# Mutating a minibinder against CheW

The target was the CheW protein from Solirubrobacterales.

Target sequence: MTACVRVLLGRERYGVPVERVREVAELGDVVAVPGAGPHVAGIRHLHGELLPVIRLDGLLRAPAAARRRIVVVEDGARRAGLAVDAAEEVEELPTPDRPGGALTLGAVLHDDHLIGLLNVPALLDAVTATVA

Starting minibinder: MRSRRERLRRLHKRLKEAGYLVLAVRAEDGEPVVLLLSGKPKPRTVNGRNYLVFEYEDDEGEKIYFIYVKDENELTILIADSDEEYEEELRRR

Predicted structure:
Amino acid sequence: MTACVRVLLGRERYGVPVERVREVAELGDVVAVPGAGPHVAGIRHLHGELLPVIRLDGLLRAPAAARRRIVVVEDGARRAGLAVDAAEEVEELPTPDRPGGALTLGAVLHDDHLIGLLNVPALLDAVTATVA
Amino acid sequence: MRSRRERLRRLHKRLKEAGYLVLAVRAEDGEPVVLLLSGKPKPRTVNGRNYLVFEYEDDEGEKIYFIYVKDENELTILIADSDEEYEEELRRR
Repeated sequence: MTACVRVLLGRERYGVPVERVREVAELGDVVAVPGAGPHVAGIRHLHGELLPVIRLDGLLRAPAAARRRIVVVEDGARRAGLAVDAAEEVEELPTPDRPGGALTLGAVLHDDHLIGLLNVPALLDAVTATVA
Repeated sequence: MRSRRERLRRLHKRLKEAGYLVLAVRAEDGEPVVLLLSGKPKPRTVNGRNYLVFEYEDDEGEKIYFIYVKDENELTILIADSDEEYEEELRRR
């Protein structure tokens, strides 16, 4: 069992392991950054820090949509906000028993919903740009 | 002396190895240059305008500054390759 913040991206459901979650906040004022890569929605100023807000559409092959919440995640010194439609209460999810797609630790059927468990370190690696 | 592009490439490698999140941005000249860095910037106020500044050293001890300026609905990222350029950018604003 893994305690997760359950998130929605359109019809897709994901779980973000709670140990990776710093907070859940409203999307707020996300300021676009000209020339940012395809996975960056913009920057949010939160609690005295500049937080990159990550667009999950291309990374998870979800429909593009206006998101309403951010889930602030971290891995060591790396911190970012994941833009999502909704963030629900923490829920214990069973160990994944099937493939969940790229950037997941797998998926599980829970309460008649297929839920992909997000691999936060892998997701952050995927949005890290390289200078060519 | 190394170009800005090469200095940023080396800095990017060092910051990524140190565990910072590094994202792509486009420089003013249109070249893609990567450095949207997580961490705690230092605030700076000049002529009533507020800035957030990330300060880094390259592998030769020379400073590189990332200056974040919010103008209404747009965030401008300025890069200064030296203390002199940094002070000039702040004075021009």

Every structure and binding outcome here came from a model, and none was measured.

## H12Q, A24P, R26L and K70P

On a quick computational pass, these mutations seemed to help binding. The starting binder had no reliable placement on the target, but this mutant did. In its first strand, P24 rested on target V131, while L26 lay against target G35 and formed a backbone hydrogen bond with target P34. Helix residue Q12 grazed target V131, and loop residue P70 made no lasting contact. Trading charged arginine for leucine plausibly suited this nonpolar loop, though no single mutation could be credited. This mutant became the parent sequence.

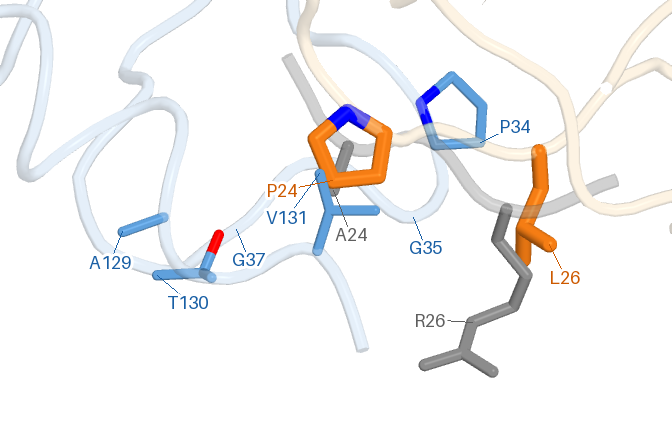
A24P and R26L near target P34, G35 and V131, with old side chains gray, new ones orange and target residues blue. Throughout, dashed lines are the polar contacts of just the one model drawn; the discussion ignores those that don't recur across predictions.

## P41A, Y68V and E74Y

Our model suggested that these mutations greatly hindered recognition of the target. In the parent, strand residues Y68 and E74 had leaned on target L50 and P34 respectively, and loop residue P41 had brushed target G48 and E49. The mutant could not be placed reliably, perhaps because valine lacked the tyrosine's broad surface. The parent sequence was kept.

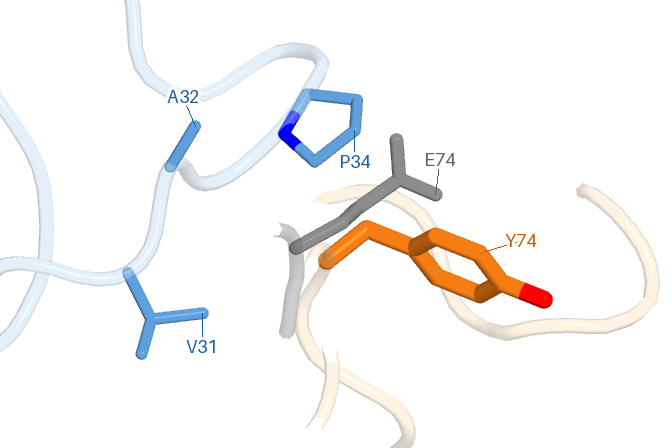
E74Y near target V31, A32 and P34.

## L21R, V22Q, L26V and E72S

Under these mutations, predicted affinity fell steeply, and the parent stayed. Binder L21 had lain against target R78, so an arginine there may have set like charges together. Valine may also have fitted the target's P34–G35 loop less well than L26. Of the other binder residues, V22 had only skimmed target T128, and E72 had no stable contact. No dependable complex emerged.

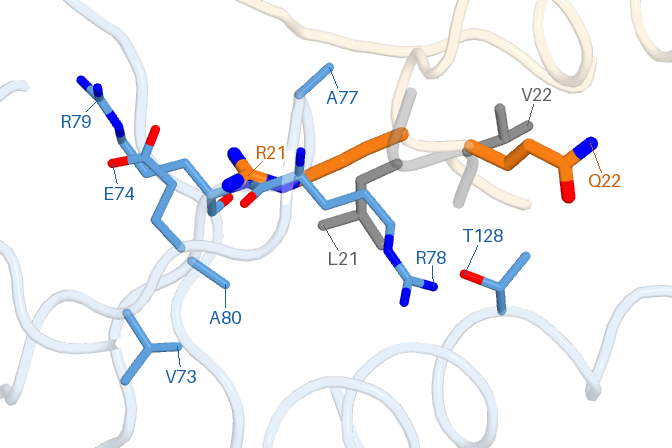
L21R and V22Q, overlaid on the parent's pose, near target R78, R79 and T128.

## L21G, L37I and I77R

A first look at the prediction indicated severe harm to binding, with no settled pose. Glycine removed the side chain that had met target R78. Binder L37, in a loop, had nestled against target L50 and P52, where isoleucine's branch near the backbone may have fitted poorly. R77 put a charge where isoleucine had grazed nonpolar target V33. The mutant was dropped.

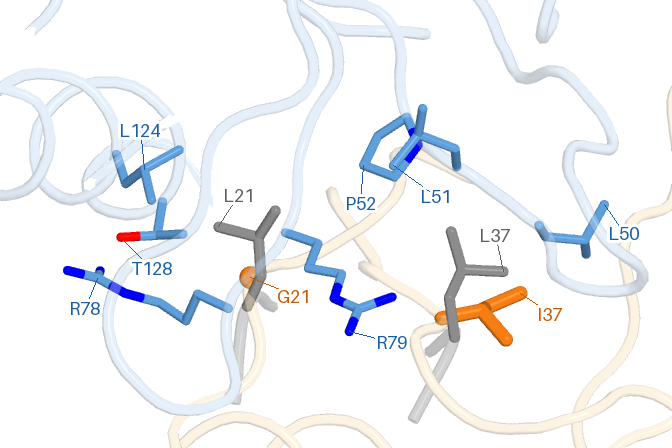
L21G and L37I near target L50, P52 and R78.

## L23A, P24D and N73S

The model suggested that this set hindered recognition, so the parent was retained. Binder L23 had reached a hydrophobic cluster of target V40, P52 and V127, which alanine was probably too short to fill. Aspartate brought a charge where P24 had met target V131. Binder N73 had shared a backbone hydrogen bond with target A32, but the mutant's placement was too uncertain to tell whether that survived.

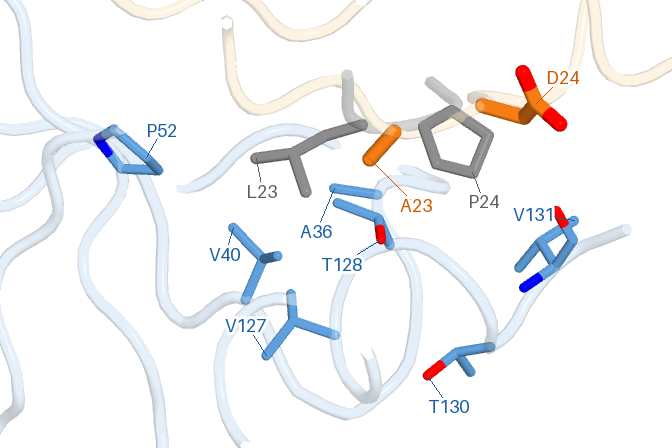
P24D and L23A near target V40, P52, V127 and V131.

## P24A, L26R and L36F

With these mutations, computed affinity moved downward and the pose became unreliable. Two of them restored starting residues, removing the proline beside target V131 and the leucine beside target P34 and G35. That suggested the pair had mattered in the first mutant, although the accompanying change at binder loop position 36, which had no steady contact, clouded the comparison. The parent stood.

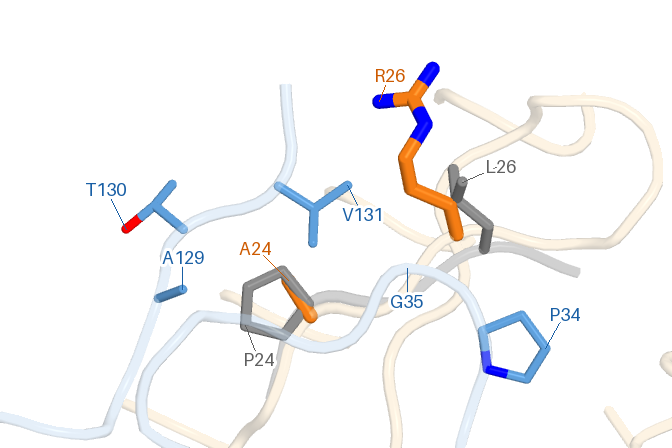
P24A and L26R near target P34, G35 and V131.

## Q12R, L26I and D71E

A quick computed check suggested that these mutations hurt binding, and they were discarded. Binder Q12 and D71 had only brushed target V131 and V31 respectively, whereas L26 had been hydrogen-bonded to the backbone of target P34. Mutants carrying valine, arginine or isoleucine at 26 had now all lacked a clear pose, hinting that leucine's shape mattered as well as its hydrophobicity.

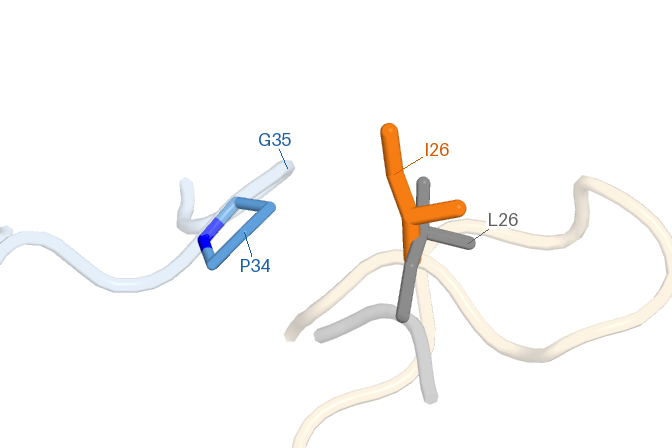
L26I near target P34 and G35.

## L52M, Y68I and L75N

Our model indicated poorer recognition after these mutations. All three sat in binder strands. L52 had covered target H45 and L50, and Y68 had also met target L50. L75 had rested on target V33 and I43 while bonding to the backbone of target A32. Polar asparagine was probably a poor match for those greasy neighbours. The mutant found no convincing placement and was set aside.

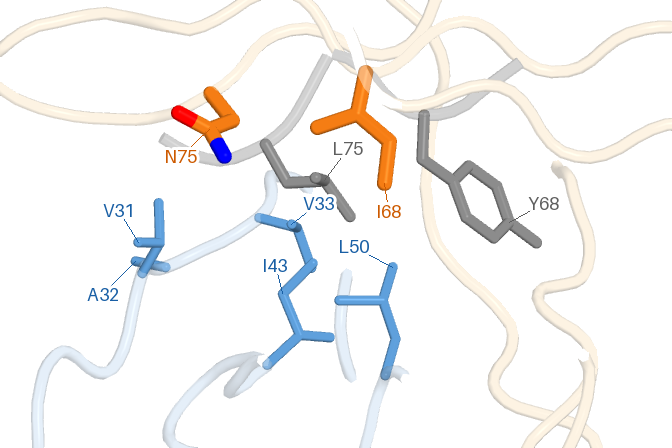
L75N and Y68I near target V33, I43 and L50.

## A27S, V34I and T76I

Under these mutations, predicted affinity moved upward. The slightly longer I34, in the binder's second strand, now grazed target V131, where valine had made no steady contact. Binder strand positions 27 and 76 had no lasting target contact before or after. So small a change at the interface did not clearly explain the gain. This mutant became the parent sequence.

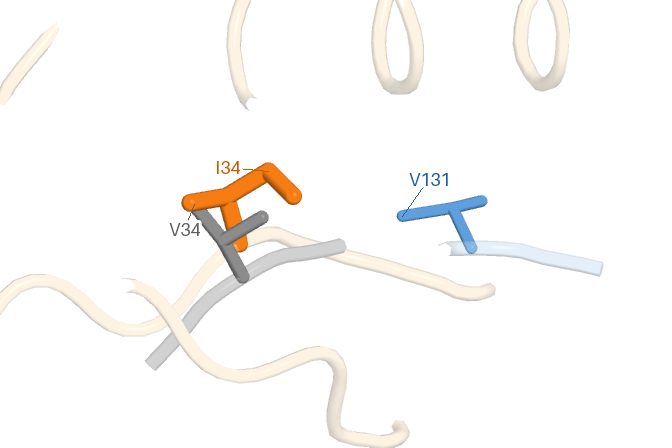
V34I near target V131.

## L36N, F54Q and F66L

On a quick pass, the prediction was that these mutations helped binding. Binder F54 had pressed on target L50. Q54 only skimmed it, but L66, on the neighbouring strand, made a contact with it that F66 had not. Binder position 36 still had no steady partner.

Elsewhere, binder R9, P41 and L75 gained contacts with target T130, L50 and V31 respectively, while binder L23, L26 and L35 loosened from target V40, G35 and I43. The interface had apparently resettled, which may have mattered more than any one side chain. All three mutations entered the parent sequence.

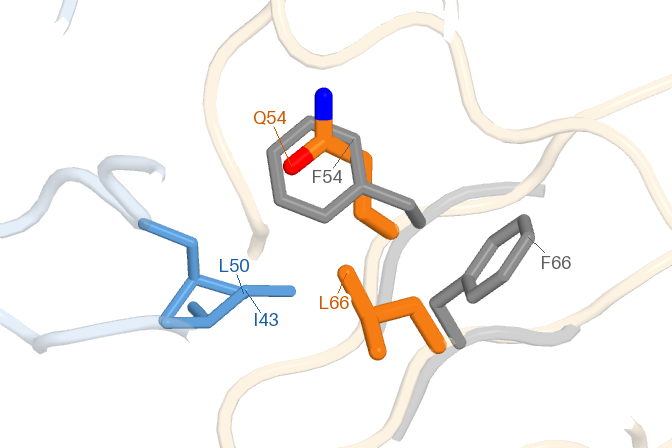
F54Q and F66L near target I43 and L50.

## L8V, P24Q, L35S and L52Q

The model suggested that these mutations badly hindered recognition, leaving no trustworthy pose. Binder helix residue L8 had lain on target V131. P24 had met target A129 and V131 and bonded to the backbone of target A36. Binder L52 had rested on target H45, and L35 had grazed target I43. Making all four smaller or more polar probably stripped away hydrophobic contact. The parent was kept.

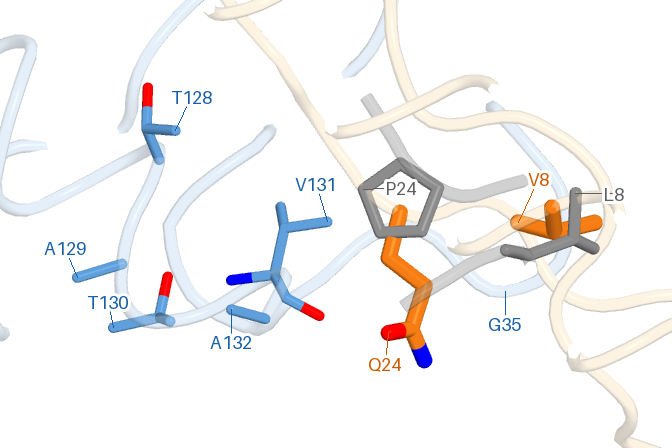
P24Q and L8V near target A129, T130 and V131.

## R5P, K16R, Q54E and Y68G

Here the expected affinity dropped sharply, and the parent again stayed. From the binder's helix, R5 had hydrogen-bonded to the backbone of target A132, and K16 to target T128. Proline could not donate such a bond and may have distorted the helix. Glycine removed the ring covering target H45 and L50, while E54 put a charge near that leucine. The model could not place this mutant with confidence.

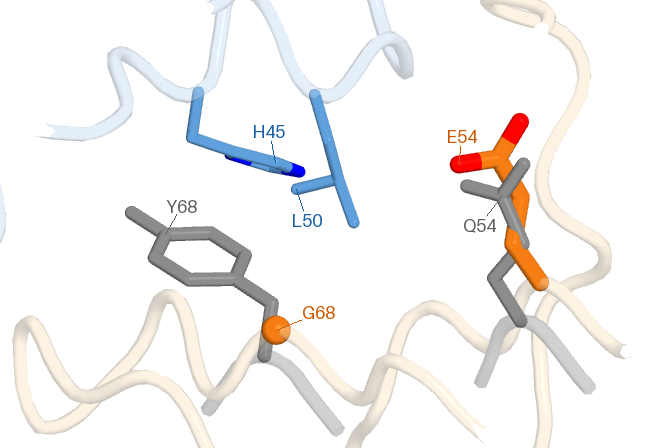
Y68G and Q54E near target H45 and L50.

## R2S, Y20A and P32R

At first pass, these mutations seemed to hurt predicted binding, although a pose remained. Binder loop residue Y20 had rested on target A77, whereas alanine only grazed target R78. Binder position 32 exchanged a light touch on target V131 for a hydrogen bond to the backbone of target A132, and position 2 stayed out of contact.

Binder L21, L23 and V25 gained nonpolar contacts, but P24 lost its backbone bond to target A36. The losses apparently outweighed the gains, and the mutant was dropped.

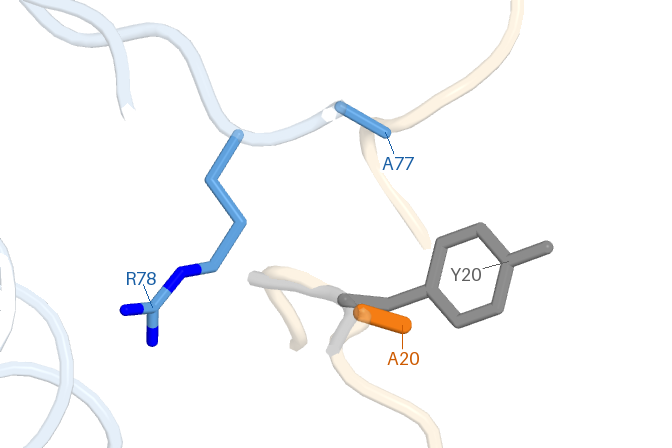
Y20A near target A77 and R78.

## Y68H, N73Y and L75M

Our model suggested that these mutations strongly hindered recognition, with no clear complex. Histidine offered target H45 and L50 a smaller, more polar ring than tyrosine. Flexible methionine replaced the leucine seated on target V31 and I43, and bulky tyrosine went where N73 had skimmed target D29 through V31. Any of these could have spoiled the fit, and none was kept.

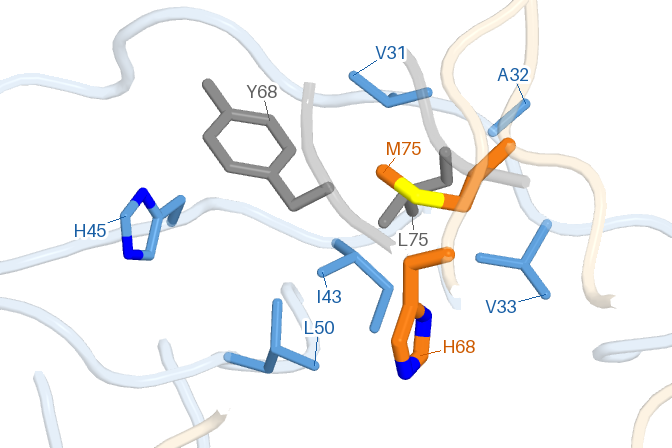
L75M and Y68H near target V31, I43, H45 and L50.

## R9I, V22Y, P32A and K40R

Under these mutations, modelled affinity moved downward despite new polar contacts. Binder Y22 hydrogen-bonded to target T128, which valine had only brushed. Binder K40 had lain against target E49, and R40 added a salt bridge to it and a bond to the backbone of target H47, though it also approached positively charged target R79.

Meanwhile, I9 lost the arginine's contact with target T130 and V131 and its hydrogen bonds to the backbone of target V131 and A132. Binder Q12 and A32 parted from target V131, and binder K16 and P24 lost their bonds to target T128 and A36. This looser hold, chiefly on the target's tail, probably outweighed the gains. The parent was retained.

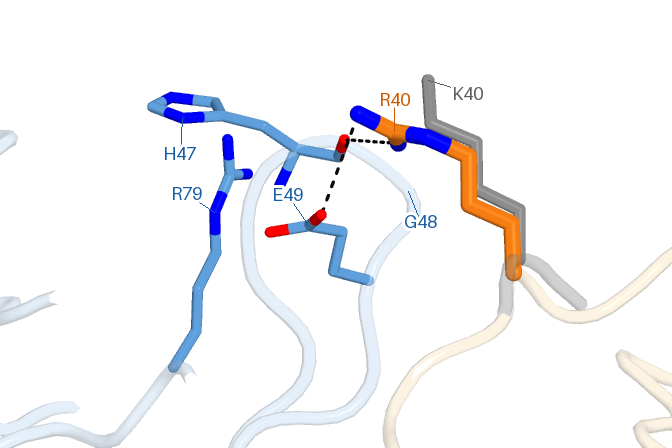
K40R near target H47, E49 and R79.

## G19M, L52Y and Y68I

A quick reading of the model showed these mutations severely hurting binding, and no reliable pose formed. Methionine added bulk where binder loop residue G19 had grazed target A77 and R78. Binder L52 and Y68 had both met target H45, with Y68 also covering target L50. Moving the aromatic ring from 68 to 52 apparently did not substitute for that arrangement. The parent stayed.

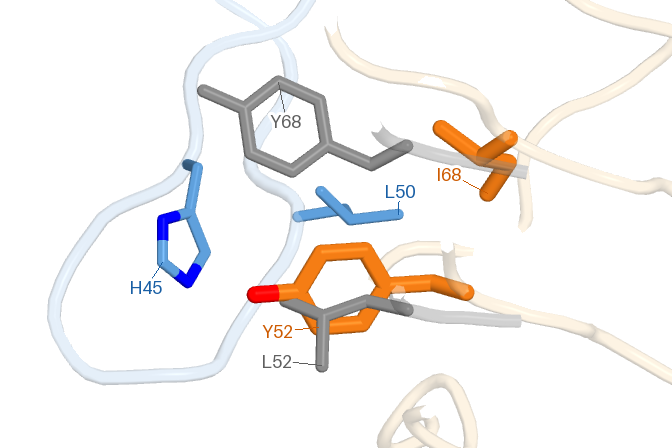
L52Y and Y68I, overlaid on the parent's pose, near target H45 and L50.

## What this target wanted from a binder

The best design carried H12Q, A24P, R26L, K70P, A27S, V34I, T76I, L36N, F54Q and F66L. Its predicted binding was far better than that of the starting binder, and its interface was modelled with confidence.

Final sequence: MRSRRERLRRLQKRLKEAGYLVLPVLSEDGEPVILNLSGKPKPRTVNGRNYLVQEYEDDEGEKIYLIYVPDENELIILIADSDEEYEEELRRR

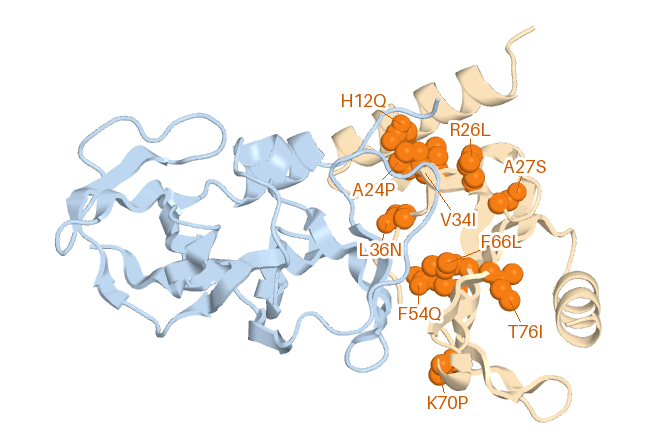
The final complex, with the target pale blue, the binder pale orange and side chains that differ from the start as orange spheres.

Because mutations always came in groups, each positional preference remained an inference. At the target's tail, the predictions favored nonpolar binder L8, P24 and I34 around target V131, flanked by the hydrogen-bond donors R5, R9, Q12 and K16. Along the target's V33–A36 loop, they favored hydrophobic binder V25 and L26, with backbone hydrogen bonds from binder positions 24 and 26.

Across target V31, I43, H45, L50 and P52, they favored leucines at binder positions 37, 52, 66 and 75, together with P41 and the aromatic Y68. At the edges, binder Y20, L21 and K40 lay against target A77, R78 and E49.

The predictions disfavored mutants that shrank these nonpolar side chains, made them polar or charged, or removed the helix's arginines. Even conservative swaps at binder positions 26, 37, 52 and 75 appeared only in poorer mutants, as did every replacement of Y68, and a new salt bridge did not make up for a weakened hold on the tail.